Designing a minibinder against a putative restriction endonuclease domain

A histidine on a target helix, set among valine, leucine and phenylalanine side chains, offers a binder both a ring to lean on and a hydrogen-bonding partner. It belongs to a putative restriction endonuclease domain-containing protein from Actinomycetes.

Target sequence: MAMPLHRGLMTLEEFDALPEDNSAHYELQEGVLVMSPRAARRHQQALVELALQVREQIPDGWDCVIDFEVILRSESPVILRAPDLVVVPSDGPQNRVTAEEVRLAVEIISPGTRNVDMHLKSFEYADAGIPNYWVIDLDPPLPTITVFGLGAPGDGYRESQNATGELVVTEPFPLRIDIDALVARRGA

The starting minibinder, 93 residues long: MSQENRNGEILYRFRRLLGPNGIALGDFTDLDEDQLEELAELLSKQNAKEEAEDFLEDFEEIYETAPESDPDLRNYAKGAVAKLRRVLEIMDR

Predicted structure:
Amino acid sequence: MAMPLHRGLMTLEEFDALPEDNSAHYELQEGVLVMSPRAARRHQQALVELALQVREQIPDGWDCVIDFEVILRSESPVILRAPDLVVVPSDGPQNRVTAEEVRLAVEIISPGTRNVDMHLKSFEYADAGIPNYWVIDLDPPLPTITVFGLGAPGDGYRESQNATGELVVTEPFPLRIDIDALVARRGA
Amino acid sequence: MSQENRNGEILYRFRRLLGPNGIALGDFTDLDEDQLEELAELLSKQNAKEEAEDFLEDFEEIYETAPESDPDLRNYAKGAVAKLRRVLEIMDR
């Protein structure tokens, strides 16, 4: 039996009124609710390691936050994302921020994530003006970090690095990331 | 504008066609025949035939140019071409 298509776009107020569901991750893709299952252990462990490394190196006045909601467009059709990691001012709102406050957004590729959504997110983040964007691929042969920065207005991101082993950047801040540590097994 | 940025922009604009009809970008290639009939009806009411034809051409190009390192993009484009062709056929009835 075929399911009819949904009608109408979800507002931010309607999104905020949804029942809590700790089993899933929710975003708004221009008013359409998108749900993803919780990330697997490997993804979560990489995220913890990344957050520790970033937190140790960013200056005072900035927070490194995981799964934090970012409003890219607050008016209908609403775009709300929760990147795996963001770097934002420490004196900002507690529950979400707008894209203007995001200095770095990071997405770690998950086996359950469709790559078409990653292409869409890349354009959305660039169009919202997020100046630094990293995409992390944990898969063999070696984990990689691809670093993006803003290009000309309307042109999306420009790739500046594709790194293995170690990433060294000067934007958004001087950061040195041990990429191999993201997949290293502890207690071996 | 790089091809990766062009592909992202196409997907961004395509989402604007899908979103008012309740379709997430990633779900489009999974629509069944009844859903395609409903979408065709909705797009006809929106006078969006030419826009759908333009996206068909865009996804044909993405299919032809998608890098081997991104097979999911190529597979999405293949599915999107199939679904858009079907929607346009229905709209022409």

All structures and binding outcomes here are computed, not measured. Target residues are labelled as such, and all others are the binder's. Each candidate is made from the running best, initially the starting design.

1. Problem: Can the candidate with p.Ala24Pro, p.Asp34Glu and p.Gln35Asp out-bind the running best? Solution: Yes, it is predicted to, and all three mutations carry forward. In a loop, Pro24 rests against target Val32 and Val34, which alanine only grazed. Position 34 makes no lasting contact either way, and Asp35 gives up glutamine's contacts with target Met3 and Leu5. Tyr12 gains hydrogen bonds to target Glu30 and Arg73, as does Thr29 to target Arg114. Proline may stiffen the loop against a nonpolar strand, but its contribution is not isolated.

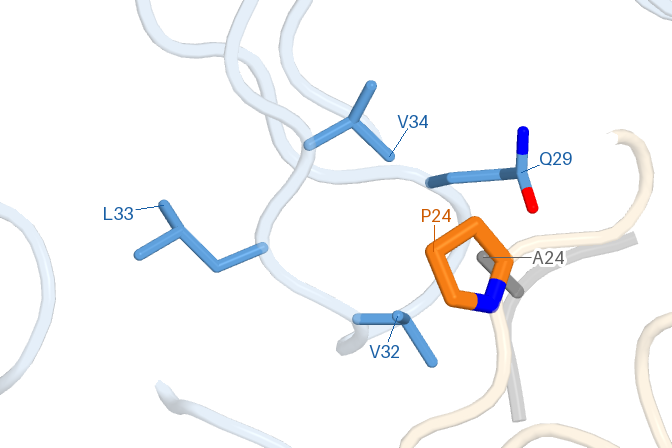
The p.Ala24Pro site, with the old side chain gray, the new one orange, and target Gln29, Val32, Leu33 and Val34 blue. Throughout, dashed lines are the polar contacts of just the one model drawn; some don't hold up in repeat predictions, and the text doesn't count them.

2. Problem: Determine whether the candidate with p.Arg16Lys, p.Asp30Glu and p.Glu38Asp retains, exceeds or falls short of the running best's predicted binding. Solution: It falls short. Lys16 keeps the salt bridge to target Glu30, and Asp38 meets target Leu5. However, target Arg114 loses its salt bridge from position 30 and its hydrogen bond from Thr29, a plausible cost, although the mutations cannot be separated.

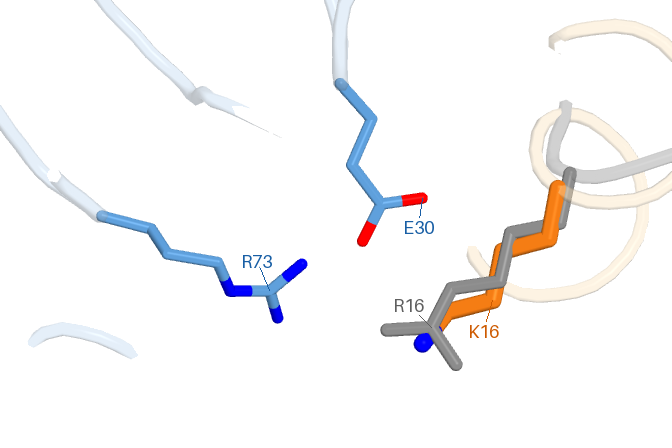
The p.Arg16Lys site beside target Glu30 and Arg73.

3. Problem: How does p.Glu4Ser affect the computed favourability of binding? Solution: It is essentially unaffected, and the mutation is not kept. On helix 1, either side chain only brushes target His119, so there seems little to lose.

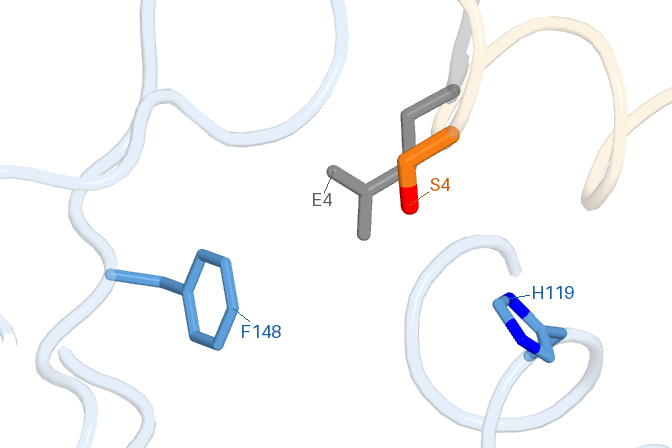
The p.Glu4Ser site with target His119 and Phe148.

4. Problem: Can the p.Tyr76Phe candidate out-bind the running best? Solution: No, the prediction is roughly a tie, and tyrosine stays. Both rings, on helix 5, lie against target Val116, suggesting that the hydroxyl adds little.

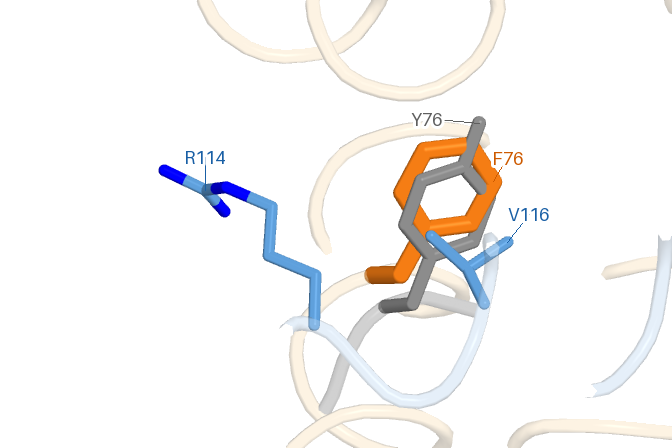
The p.Tyr76Phe site with target Arg114 and Val116.

5. Problem: Does the p.Gly22Ala candidate retain, exceed or fall short of the running best's modelled binding? Solution: It exceeds it and becomes the running best. The loop glycine skims target Val32, while alanine also reaches target His6 and Gly8. Such faint contacts hardly explain the gain, though a small methyl group may steady the loop without crowding it.

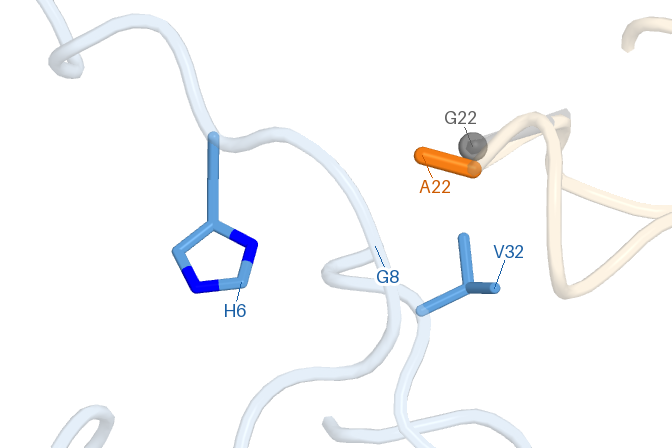
The p.Gly22Ala site near target His6, Gly8 and Val32.

6. Problem: What does p.Asn5Val do to the predicted favourability of binding? Solution: It goes down. Asn5, on helix 1, hydrogen-bonds to the backbone of target Asp155 and sits against target Gly156. Valine has no polar group to replace that bond and makes only glancing contacts, which probably explains the decline.

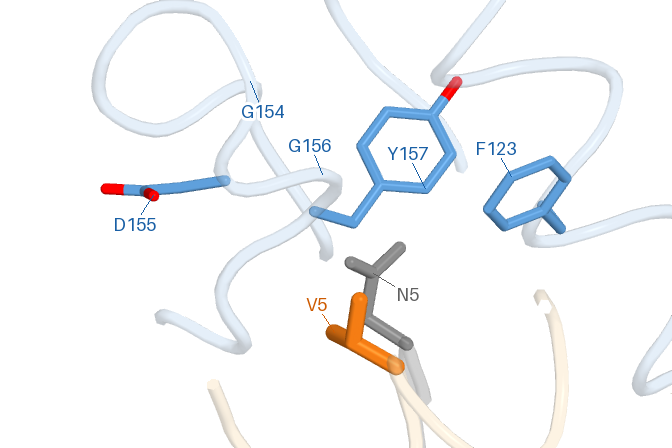
The p.Asn5Val site with target Phe123, Asp155, Gly156 and Tyr157.

7. Problem: Can the p.Leu25Met candidate out-bind the running best? Solution: No, it is predicted to fall short. On helix 2, methionine preserves the backbone hydrogen bond to target Gln29 and the contact with target Val116, but loses target Leu120. Leu11 picks up that contact, while Pro24 leaves target Val34. Branched leucine seems to fill this hydrophobic patch better than flexible methionine.

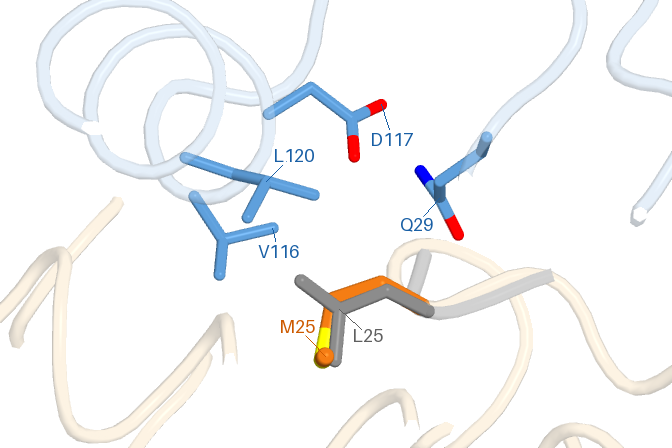
The p.Leu25Met site among target Gln29, Val116, Asp117 and Leu120.

8. Problem: Determine whether the candidate with p.Arg15Trp, p.Gly19Leu and p.Asp72Asn retains, exceeds or falls short of the running best's expected binding. Solution: It falls far short. Trp15 covers the same surface as arginine but drops its hydrogen bonds to the backbone of target Gln29 and Glu30. Leu19, like glycine, scarcely reaches the target, and Asn72 still meets target Asn115. Tyr12 loses target Arg73 and Glu124, so added bulk on helix 1 may disturb its seating, though no single mutation can be blamed.

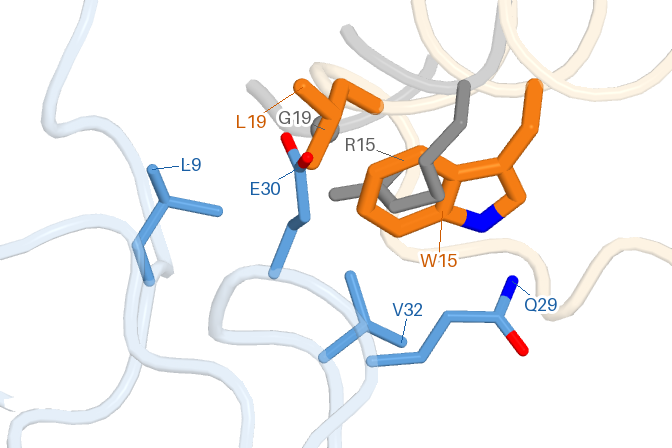
The p.Arg15Trp and p.Gly19Leu sites with target Leu9, Gln29, Glu30 and Val32.

9. Problem: How is the modelled favourability of binding affected by p.Asp70Glu? Solution: It goes down. Either acid hydrogen-bonds from this loop to target Asn115 and His119, so the direct contacts do not explain the result. Glu4 loses a hydrogen bond to target His119, hinting that the longer side chain shifts the local geometry.

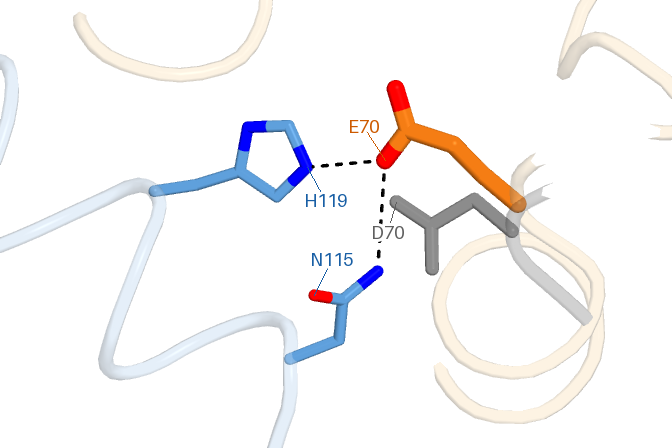
The p.Asp70Glu site beside target Asn115 and His119.

10. Problem: Can the p.Gly8Tyr candidate out-bind the running best? Solution: No, its predicted binding is far weaker. Gly8, on helix 1, lies just within reach of target His119 and Phe123. The candidate cannot be placed reliably on the target, perhaps because a large ring blocks the close approach that glycine allows.

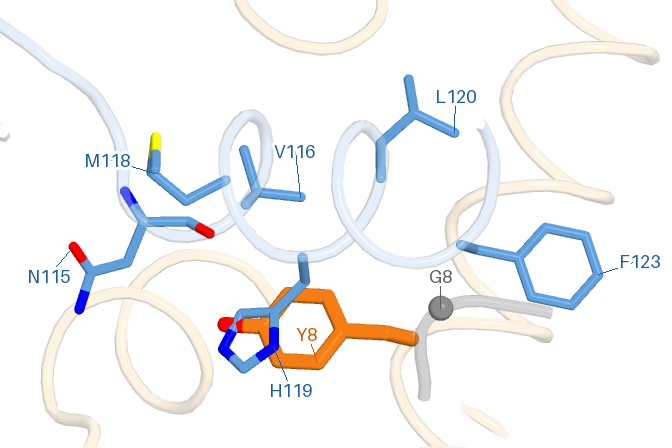
The p.Gly8Tyr candidate laid onto the earlier design's pose, with target Val116, His119, Leu120 and Phe123.

11. Problem: Does the p.Arg15Ser candidate retain, exceed or fall short of the running best's computed binding? Solution: It exceeds it, and serine carries forward. On helix 1, Ser15 touches target Gln29 but gives up arginine's hydrogen bonds to the target backbone and its packing against target Glu30 and Val32. These losses do not explain an improvement. A bulky side chain may be costly to accommodate here, which would also fit the tryptophan in candidate 8.

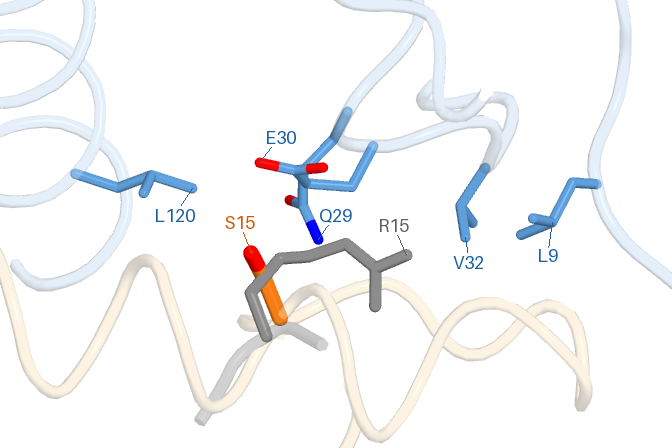
The p.Arg15Ser site with target Gln29, Glu30, Val32 and Leu120.

12. Problem: How do p.Ala22Gly, p.Leu25Gln and p.Leu73Met together affect the predicted favourability of binding? Solution: It drops sharply. Gly22 reverses an earlier gain, and polar Gln25 loses both leucine's hydrophobic packing and the backbone hydrogen bond to target Gln29. Met73 keeps target His119 and adds target Val116, while Asp72 replaces Asp70 in bonding to target Asn115. Position 25 is a likely culprit, but the mutations are tested only together.

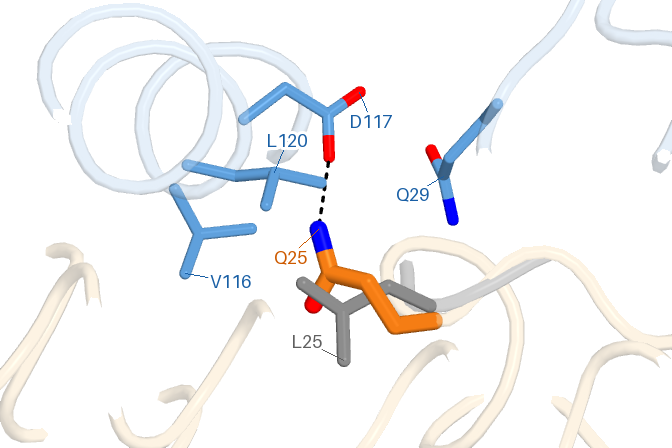
The p.Leu25Gln site among target Gln29, Val116, Asp117 and Leu120.

13. Problem: Can the p.Leu73Pro candidate out-bind the running best? Solution: No, it is expected to fall far short. Proline still contacts target His119, but Asp70 loses its hydrogen bond to target Asn115, and Asp30 its salt bridge to target Arg114. Lacking a backbone amide hydrogen, proline probably distorts helix 5.

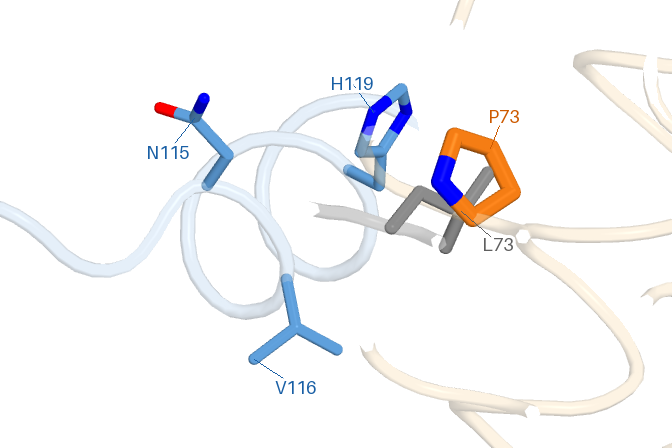
The p.Leu73Pro site with target Asn115, Val116 and His119.

14. Problem: Determine whether the candidate with p.Leu11Arg, p.Ala22Leu and p.Tyr76Phe retains, exceeds or falls short of the running best's predicted binding. Solution: It falls far short. No trustworthy bound arrangement emerges, so the new contacts are unknown. Since p.Tyr76Phe alone is about neutral, suspicion falls on the charge introduced where Leu11 meets target His119, or on crowding at position 22.

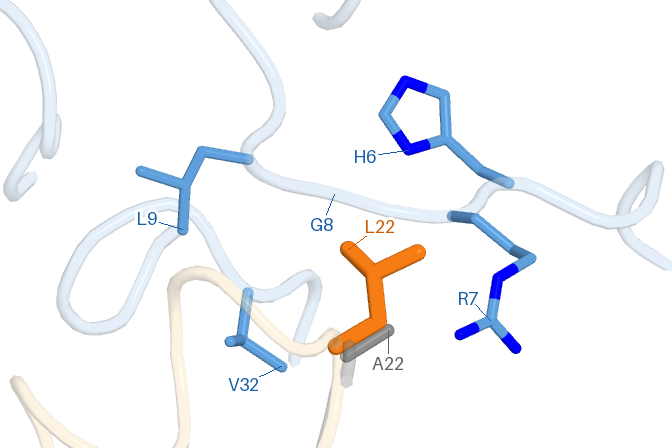
The p.Ala22Leu site, overlaid on the earlier design's pose, near target His6, Arg7, Gly8, Leu9 and Val32.

15. Problem: What happens to the computed favourability of binding with p.Glu9Trp, p.Leu11Asn and p.Gly26Asp? Solution: It falls steeply. In the running best, Glu9 lies against target Phe123, Leu11 meets target His119, and the Gly26 backbone bonds to target Arg114. The candidate yields no dependable complex, so bulk at 9, polarity at 11 and a side chain at 26 all remain possible causes.

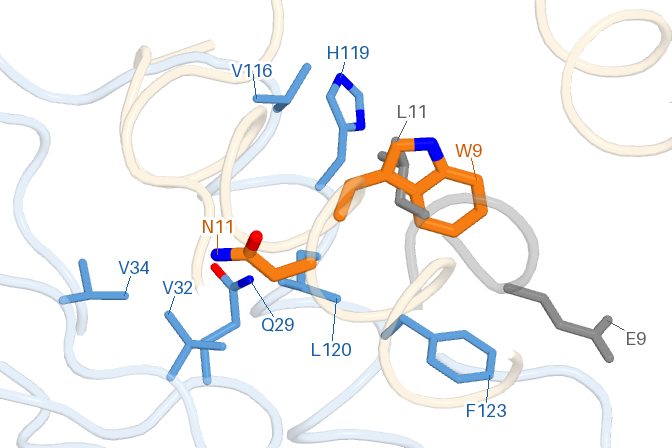
The p.Glu9Trp and p.Leu11Asn sites, overlaid on the earlier design's pose, with target Val116, His119, Leu120 and Phe123.

The overall best is candidate 11, which carries p.Arg15Ser, p.Gly22Ala, p.Ala24Pro, p.Asp34Glu and p.Gln35Asp. It is predicted to bind far better than the starting design, and its interface is modelled with confidence.

Final sequence: MSQENRNGEILYRFSRLLGPNAIPLGDFTDLDEEDLEELAELLSKQNAKEEAEDFLEDFEEIYETAPESDPDLRNYAKGAVAKLRRVLEIMDR

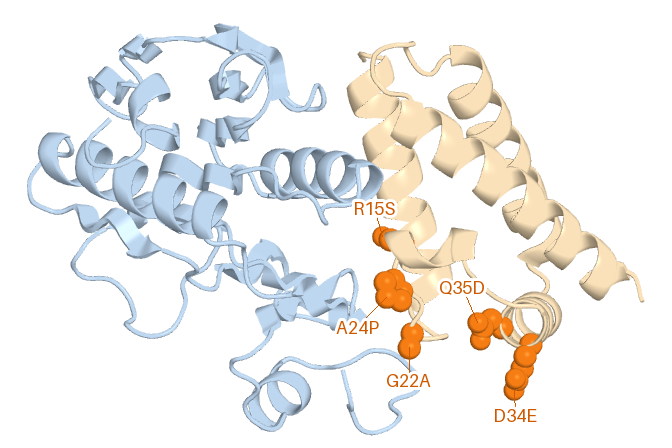
The whole final complex, with the target pale blue, the binder pale orange, and side chains that differ from the start as orange spheres.

What does this target want? The predictions favour nonpolar cover for the helical patch of target Val116, His119, Leu120 and Phe123, supplied by Leu11, Tyr12, Leu25, Leu73 and an aromatic ring at 76. Around it they favour short polar side chains: Asn5 for the backbone of target Asp155, Asp70 for target Asn115 and His119, and probably Thr29 and Asp30 for target Arg114. Tyr12 and Arg16 engage target Glu30, while the backbone at 25 and 26 bonds to target Gln29 and Arg114.

The predictions also favour small residues at close approaches, namely Gly8, Ser15 and Ala22, and possibly a loop proline at 24. They argue against bulk at 8, proline at 73, a longer acid at 70 and methionine at 25. Less certainly, because the evidence comes from combined mutations, they disfavour polar or charged replacements for Leu11 and Leu25.